Replacements in a nanobody against a Rhododendron RING-type E3 ubiquitin transferase

Target, the RING-type E3 ubiquitin transferase (possibly a single domain of it): MCANDNTEEAADPEPEIELVVAPVGAGPAVEVGLNPNVIDLFPLLPFMIDGPVGFGGSECQICLEQFVDGENVRILPTCRHIFHDHCIKTWLASRTECAVCRHEYLGWEAEMVPPDAP

Starting binder, a nanobody (VHH) numbered sequentially along its chain: QVQLQESGGGLVQPGGSLRLSCAASGFFFSIFNMRWYRQAPGEEREFVAFILWDGAITNYADSVKGRFTISRDNGKNTLYLQMNSLKPEDTAVYFCVASLSPGEKSWGQGTQVTVSS

Predicted complex (target, then binder):
């Protein structure tokens, strides 16, 4: 699962996760993810075998584990790819695009305001 | 296979009310954000209202704010627009719209609303 990323650190001869962000102002790459409040607006629904599965089928492409019937899955609202909630929240904590198709979600909340023009 | 069918339009006097419905089929309505647009004669389509997939957030064009209310019933796969205090300027064909995939919008056939004294 996505939590197993931490155990890979222990196997690495240099136990550094490049995504471990230094304190503010200490500075290597600041990896800016999506605002968690925006992620919480994406659909969260129980996985159903005959329900919406999106591209990639019945498996979370972040952790490569199959969804269990009835567990909550998070659906990215533009591309419709489906993930475990914790997997996609971890992914989007430092990235702004879908883990499968790389559709950009930075600024997605603009869909919730009146558009200037189509 | 995807269908959006608007209904509830008609002729109404200024100050009157109408409720539009949009019946959705052929896709899993409950996970899609929905919008109403309208098009007056000789004009481009303009945004009217937005509703989040679960109904928790709505937004409106300034010209209708306070008079129109968007809502949805995910159990019935239906989108609604309650239009109060109608003005002649609201005369248009009204469309419900779903963004089914990146760059792809699905539009209904439209329902005519005419506000005339």
């Amino acid at each position: 699962m996505c939590a197993n990323d931490n155990t890979e650190e222990a196997a690495d001869p240099e136990p550094e996760i490049e995504l471990v962000v230094a304190p503010v102002g200490a500075g290597p790459a600041v990896e800016v993810g999506l605002n968690p409040n925006v992620i919480d607006l994406f659909p969260l629904l129980p996985f159903m075998i005959d329900g919406p599965v999106g591209f990639g089928g019945s498996e979370c492409q972040i952790c490569l584990e199959q969804f269990v019937d009835g567990e909550n899955v998070r659906i990215l609202p533009t591309c419709r790819h489906i993930f475990h909630d914790h997997c996609i929240k971890t992914w989007l904590a430092s990235r702004t695009e879908c883990a499968v198709c790389r559709h950009e979600y930075l600024g997605w909340e603009a869909e919730m305001v009146p558009p200037d023009a189509p | 296979q995807v269908q959006l069918q608007e209904s509830g339009g008609g002729l109404v006097q200024p100050g009157g009310s109408l409720r539009l419905s949009c019946a959705a089929s052929g896709f899993f309505f409950s996970i899609f954000n929905m919008r109403w647009y309208r098009q007056a004669p000789g004009e481009e389509r303009e945004f009217v209202a937005f509703i989040l997939w679960d109904g928790a957030i709505t937004n409106y064009a300034d010209s209708v704010k306070g008079r129109f209310t968007i809502s949805r019933d995910n159990g019935k796969n239906t989108l609604y627009l309650q239009m109060n205090s109608l003005k002649p300027e609201d005369t248009a064909v009204y469309f419900c719209v779903a963004s089914l995939s990146p760059g792809e919008k699905s539009w209904g056939q439209g329902t005519q609303v005419t506000v005339s004294s």

Every structure and every verdict on binding here comes from computation, not from experiment.

1. With the starting design as the baseline, is the variant that changes binder Ile57 to Phe predicted to bind less well? Result: Yes, less well. Ile57, in CDR2, rests against target Leu41, whereas the Phe variant has no reliable modelled placement on the target. A rigid ring may fit this spot less easily than a branched aliphatic side chain. The baseline stays.

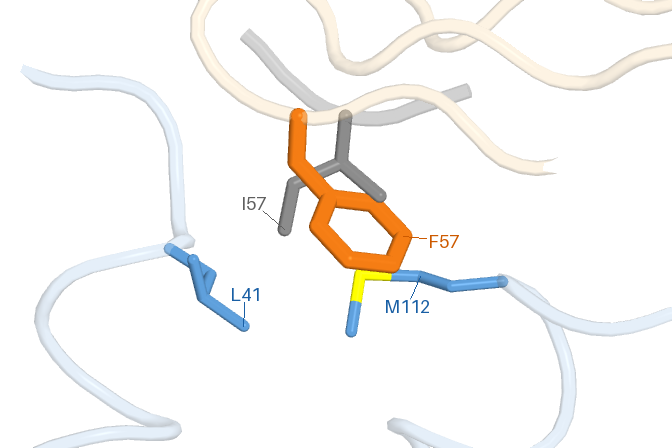
Ile57 to Phe near target Leu41 and Met112, with the old side chain in gray, the new one in orange and target residues in blue. The close-ups each come from a single predicted structure, whose polar contacts are dashed; the description keeps to bonds found in a majority of the models.

2. Determine whether predicted binding rises after changing binder Phe28 to Lys. Result: No, it falls steeply. In CDR1, Phe28 lies against target Leu45 and Pro52, and with Lys the complex cannot be modelled with confidence. A flexible, charged side chain is probably a poor substitute for a flat ring on this nonpolar patch. Phe28 is kept.

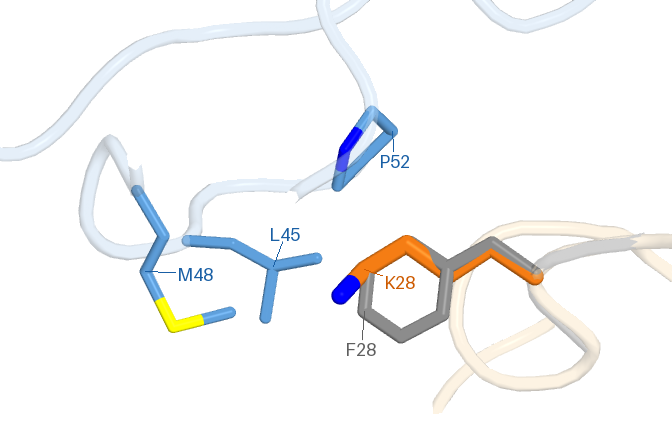
Phe28 to Lys, overlaid on the earlier design's pose, with target Leu45, Met48 and Pro52.

3. Does changing Leu52 to Ile in the binder's CDR2 reduce predicted affinity? Result: Yes, it reduces it greatly. Leu52 makes a hydrophobic contact with target Leu41, and the Ile variant finds no convincing docked position. The two side chains are isomers, but Ile branches closer to the backbone, so shape appears to matter here as well as hydrophobicity. Leu52 stays.

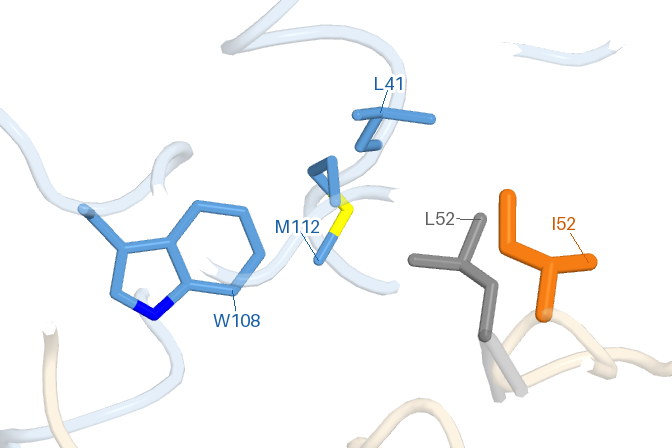
Leu52 to Ile beside target Leu41, Trp108 and Met112.

4. Suppose Ser101 to Gly is introduced in the binder's CDR3. What happens to predicted binding? Result: It increases. Ser101 has no consistent contact with the target, and Gly101 only grazes target Thr78. So faint a contact hardly explains the gain, although the backbone freedom of glycine may help the loop settle. This variant becomes the baseline.

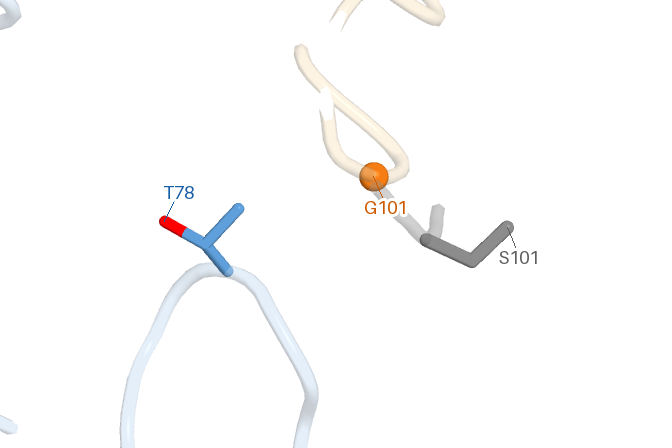
Ser101 to Gly near target Thr78.

5. Say Lys105 to His is engineered into the binder's CDR3: gain, loss or no real change in predicted binding? Result: Loss. Neither side chain holds a lasting contact with the target. Elsewhere, binder Phe50 picks up target Glu111 and binder Trp53 picks up target Leu44, so the contacts do not account for the decline. The baseline is unchanged.

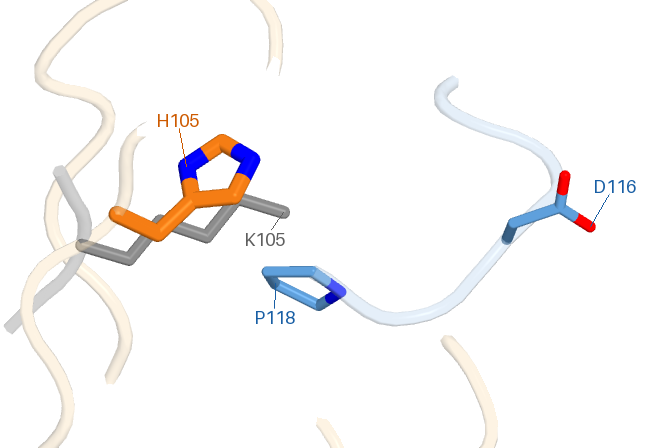
Lys105 to His with target Asp116 and Pro118.

6. Is a binder combining Phe32 to Glu, Trp53 to Ile, Ile57 to Tyr and Ser99 to Tyr predicted to bind less well than the baseline? Result: Yes, far less well. In the baseline, Trp53 of CDR2 hydrogen-bonds to the backbone of target Leu41 and covers target Phe42, Pro43 and Leu45. Binder Ile57 touches target Leu41 and Met112, while binder Phe32 and the backbone of Ser99 engage target Arg80. The variant has no dependable pose. Ile lacks both the broad ring and the side-chain donor of Trp, a plausible cost, but no replacement can be singled out. None is kept.

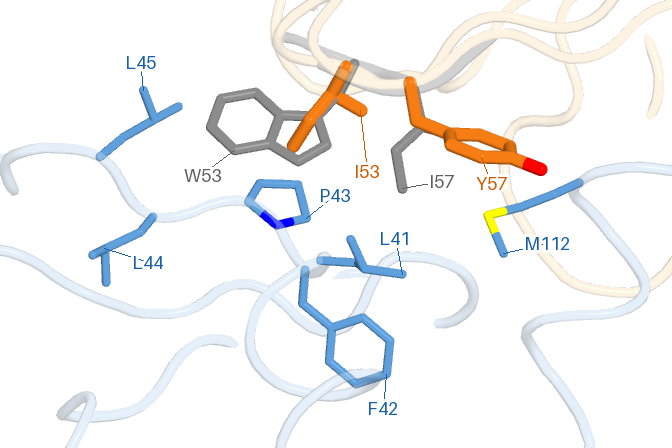
Trp53 to Ile and Ile57 to Tyr, overlaid on the earlier design's pose, with target Leu41 through Leu45 and Met112.

7. Determine whether predicted binding rises when the binder takes Ile31 to Ser, Arg35 to Ile, Phe50 to Tyr and Trp53 to Thr together. Result: No, it falls sharply. In CDR1, Ile31 nestles against target Pro43, Leu45 and Ile75, and Arg35 forms a salt bridge and a hydrogen bond with target Glu111, besides touching Pro114. In CDR2, Phe50 meets target Met112 and Trp53 covers the stretch beginning at target Leu41. The variant's placement is uncertain. Shrinking two hydrophobic side chains and removing a charge could each hurt, and this trial cannot separate the causes. The baseline stands.

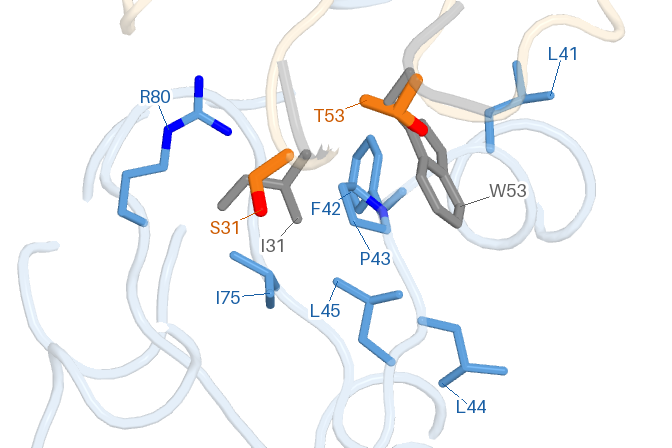
Trp53 to Thr and Ile31 to Ser, overlaid on the earlier design's pose, with target Leu41 through Leu45, Ile75 and Arg80.

8. Do the binder replacements Phe28 to Pro, Ile31 to Leu, Asn59 to Ser and Gly101 to Val together reduce predicted affinity? Result: Yes, by a wide margin. Baseline Phe28 contacts target Leu45, Pro52 and Val53, and Ile31 shares Leu45 with it. Asn59, in CDR2, touches target Val113, and Gly101 brushes target Thr78. No trustworthy complex emerges for the variant. Reshaping both CDR1 residues on the same hydrophobic patch may be responsible, though the other replacements could contribute. All are dropped.

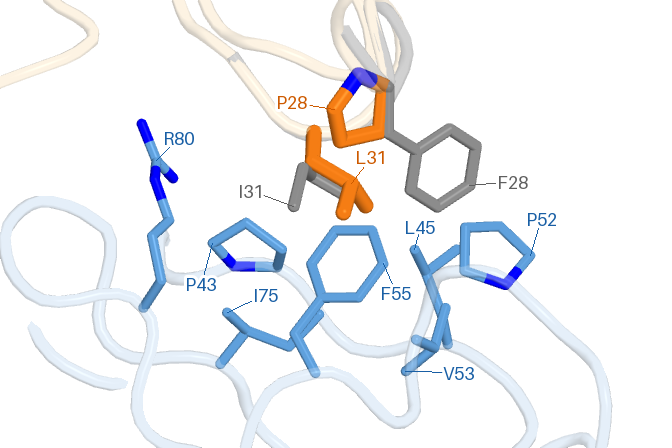
Ile31 to Leu and Phe28 to Pro, overlaid on the earlier design's pose, with target residues including Pro43, Leu45, Pro52, Val53 and Ile75.

9. Suppose the binder receives Phe28 to Trp, Arg35 to Asn, Asn59 to Tyr and Pro102 to Gln. What happens to predicted binding? Result: It decreases greatly. The replacements disturb the residues facing the target's Leu45 patch, Glu111, Val113 and, for Pro102 in CDR3, Thr78 and His103. The variant cannot be placed with confidence. Trp keeps an aromatic ring at position 28, but with the other changes present its own effect is unknown. The baseline holds.

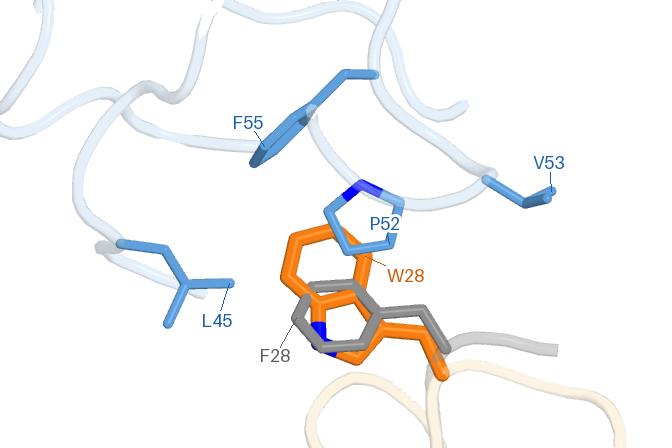
Phe28 to Trp with target Leu45, Pro52, Val53 and Phe55.

10. Say Phe28 to Gly, Leu52 to Pro, Leu100 to Tyr and Pro102 to Val all go into the binder: gain, loss or no real change in predicted binding? Result: A large loss. Leu100, in CDR3, only skims target Thr78 and Arg80, and Pro102 leans on target Thr78 and His103. Phe28 and Leu52, which face target Leu45 and Leu41 respectively, have already proved sensitive to single replacements. Losing them may be enough to explain the lack of a reliable pose, so little can be inferred about the CDR3 changes. Nothing is carried forward.

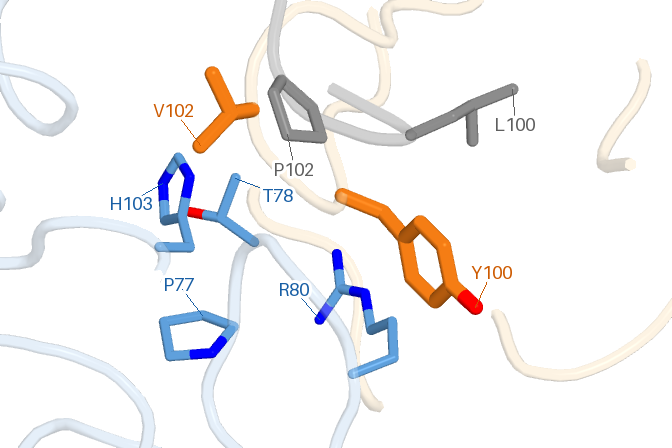
Leu100 to Tyr and Pro102 to Val, overlaid on the earlier design's pose, with target Pro77, Thr78, Arg80 and His103.

11. Is the variant with Ser99 to Arg in the binder's CDR3 predicted to bind less well than the baseline? Result: Yes, much less well. Ser99 hydrogen-bonds through its backbone to target Arg80, and the Arg variant yields no credible docking. A long, positive side chain may crowd this site or be repelled by the target's arginine. Ser99 remains in the baseline.

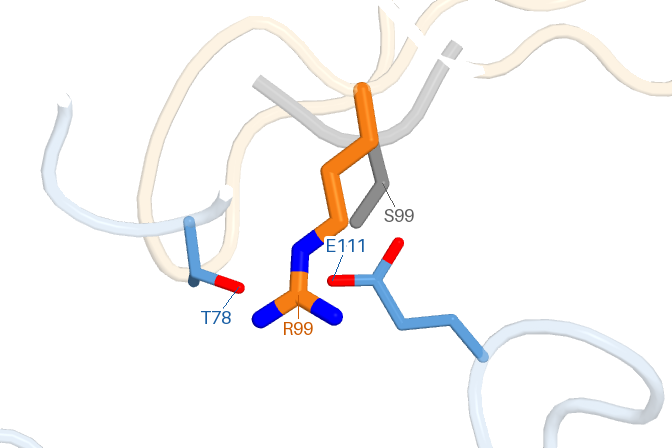
Ser99 to Arg near target Thr78 and Glu111.

12. Determine whether predicted binding rises after changing binder Ile57 to Phe, now that the baseline carries Gly101. Result: No, it falls. Ile57 spans target Leu41 and Met112, whereas Phe57 keeps only Met112. New contacts of binder Phe47 with target Pro115 and binder Trp53 with target Leu44 do not make up the difference. Together with trial 1, this suggests that Ile suits the space beside Leu41 better than a ring does. Ile57 is retained.

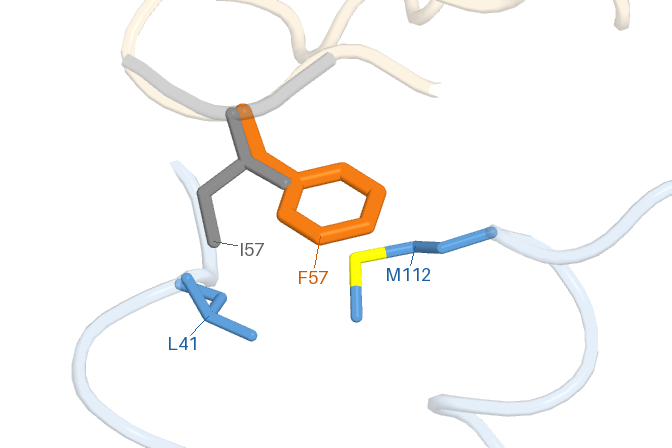
Ile57 to Phe with target Leu41 and Met112.

13. Does combining Phe32 to Tyr, Ser99 to Val, Pro102 to Ile and Lys105 to His in the binder reduce predicted affinity? Result: No, it raises it. In CDR1, Tyr32 lies against target Arg80 as Phe did. Val99 gives up the backbone hydrogen bond to Arg80, and His105 still has no stable partner. Ile102 keeps the contacts with target Thr78 and His103, adds target Cys79, and forms a backbone-to-backbone hydrogen bond with Thr78. Unlike proline, Ile has a backbone NH to donate, which may help, but the gain belongs to the set as a whole. All four enter the baseline, including His105, which was unfavorable alone.

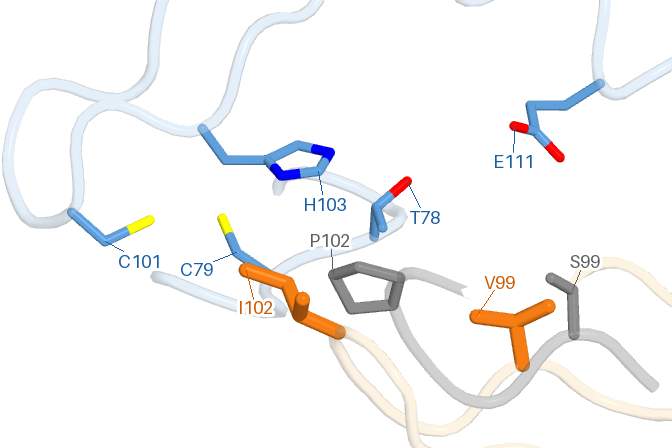
Pro102 to Ile and Ser99 to Val with target Thr78, Cys79, Cys101, His103 and Glu111.

14. Suppose Asp54 to Asn is introduced in the binder's CDR2. What happens to predicted binding? Result: It increases. Neither residue makes a persistent contact with the target, so there is no direct explanation at the interface. The target is rich in acidic residues, and removing a negative charge might ease long-range repulsion. Asn54 joins the baseline.

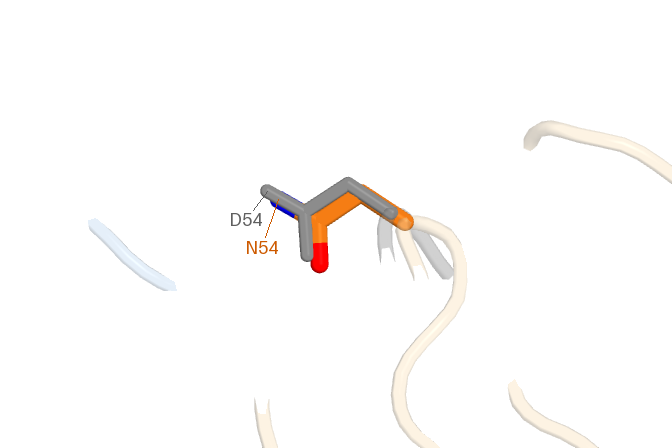
Asp54 to Asn, with no target residue close enough to be drawn.

15. Say binder Arg35 to Gln is made on its own: gain, loss or no real change in predicted binding? Result: A large loss. Arg35 hydrogen-bonds to the backbone of target Glu111, while Gln35 makes only glancing contact with target Met112 and Pro114. The binder shifts, its Ile31 parts from target Ile75, and its Asn59 loses a hydrogen bond to the backbone of target Met112. The reach and charge of Arg seem to help hold the whole binder in position. Arg35 stays.

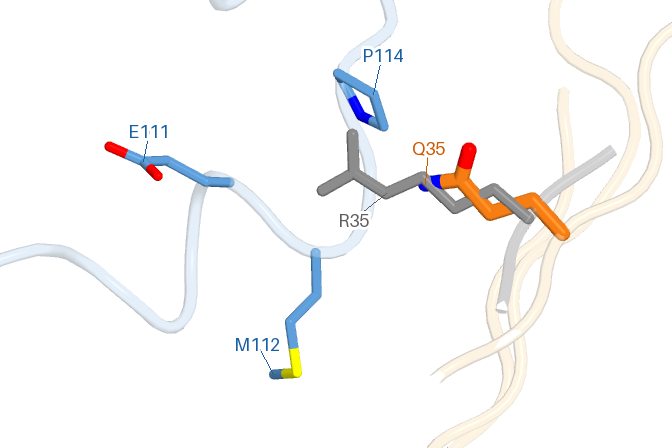
Arg35 to Gln with target Glu111, Met112 and Pro114.

16. Is the variant with binder Ile102 to Leu predicted to bind less well than the baseline? Result: No, about as well. Leu102 still touches target Thr78 but lacks the backbone hydrogen bond and the contacts with target Cys79 and His103. Meanwhile, binder Asn59 gains target Val113. The even outcome suggests that those extra contacts of Ile102 are not essential, a further reason not to credit them alone for trial 13. The baseline keeps Ile102.

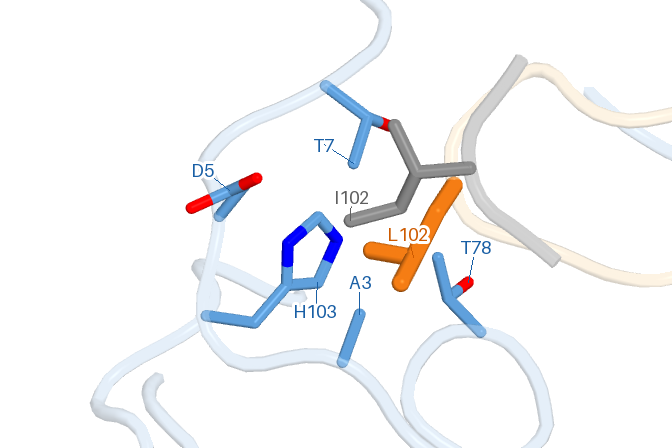
Ile102 to Leu, with the old binder overlaid on the new pose, near target Ala3, Asp5, Thr7, Thr78 and His103.

17. Determine whether predicted binding rises after changing binder Phe28 to Thr. Result: No, it drops a long way. Phe28 covers target Leu45 and Pro52, and with Thr no well-defined complex is obtained. Small, polar Thr fares as poorly as long, charged Lys, which points to a need for a broad nonpolar surface here. Phe28 is kept.

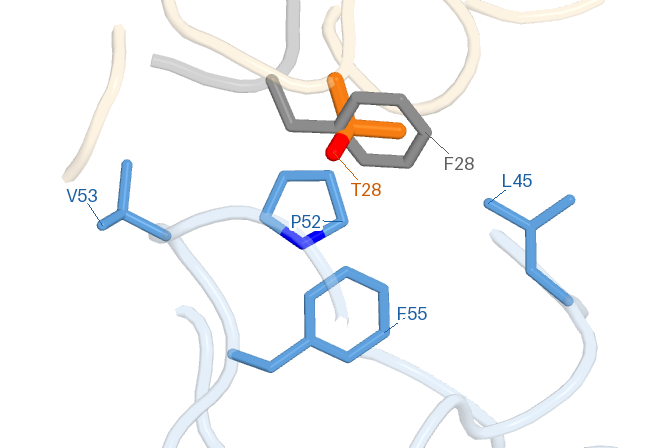
Phe28 to Thr with target Leu45, Pro52, Val53 and Phe55.

18. Does changing binder Ile31 to Met reduce predicted affinity? Result: Yes, it reduces it markedly. Ile31 contacts target Pro43, Leu45 and Ile75, and its backbone hydrogen-bonds to target Arg80. Met31 keeps Leu45 and Ile75 and reaches target Phe55, but loses Pro43 and the hydrogen bond. Binder Phe28 also comes off target Leu45, while binder Asn59 gains target Val113. The longer, unbranched side chain probably unsettles the way CDR1 sits on this patch. Ile31 remains.

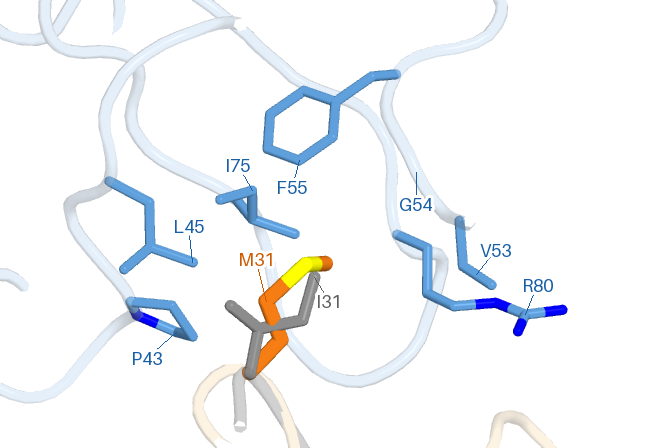
Ile31 to Met with target residues including Pro43, Leu45, Phe55, Ile75 and Arg80.

19. Suppose the binder takes Phe28 to Val, Arg35 to Gln, Leu52 to Glu and Asn59 to Thr. What happens to predicted binding? Result: It decreases steeply. In the baseline these residues respectively meet target Leu45 and Pro52, the Glu111 backbone, Leu41, and Met112, and the variant's pose is unresolved. Arg35 to Gln is very costly even alone. Shrinking Phe28 and placing a charge beside target Leu41 may add to the damage, but their shares are unknown. The baseline is unchanged.

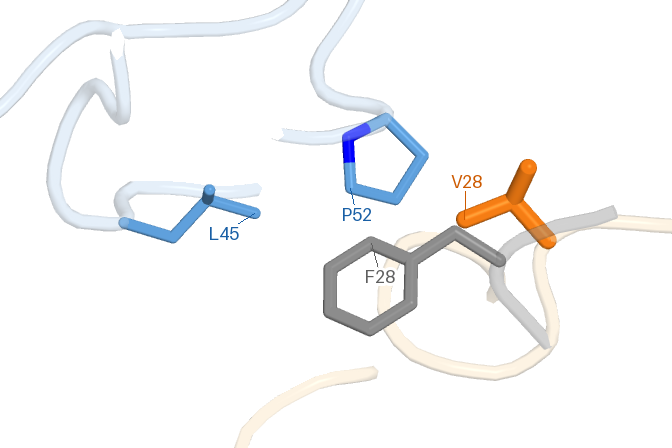
Phe28 to Val with target Leu45 and Pro52.

The best design overall is the baseline set in trial 14. It carries Phe32 to Tyr, Asp54 to Asn, Ser99 to Val, Ser101 to Gly, Pro102 to Ile and Lys105 to His. It is predicted to bind far better than the starting design, and its interface is modelled with confidence.

Final sequence: QVQLQESGGGLVQPGGSLRLSCAASGFFFSIYNMRWYRQAPGEEREFVAFILWNGAITNYADSVKGRFTISRDNGKNTLYLQMNSLKPEDTAVYFCVAVLGIGEHSWGQGTQVTVSS

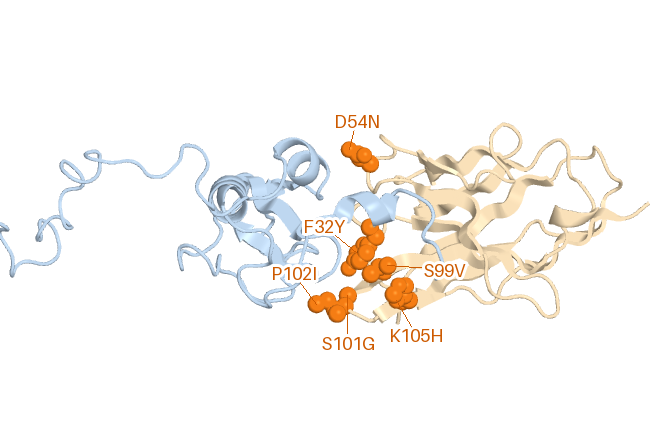
The whole final complex, with the target in pale blue, the binder in pale orange and the side chains that differ from the start as orange spheres.

The predictions favor a binder that covers the target's hydrophobic surface with closely matched shapes. Binder position 28 calls for a broad nonpolar ring, Phe, over target Leu45 and Pro52, and position 31 for compact, branched Ile against target Pro43, Leu45 and Ile75. Around target Leu41, Leu is preferred at binder position 52 and Ile at 57. Binder Trp53 adds a large ring and a hydrogen bond to the target backbone, though it is never replaced alone.

Along the target's C-terminal stretch, the predictions favor a long, positive donor, binder Arg35, reaching the Glu111 backbone. In the final model, binder Phe50 and Asn59 hold target Met112, and the framework aromatics Phe47 and Tyr37 lie against the target's prolines. Tyr at binder position 32 faces target Arg80, and either Ile or Leu at 102 serves beside target Thr78. Gly101 and neutral Asn54 are favored despite making little or no contact.

The replacements to avoid, by these predictions, are charged or small polar residues at binder position 28, Met at 31, Gln at 35, Ile at 52, Phe at 57 and Arg at 99. Every combination that alters Phe28 or Trp53 also fares much worse. The predicted gains come from CDR3, position 54 and a set including the conservative change at 32, with the central hydrophobic contacts and Arg35 left in place.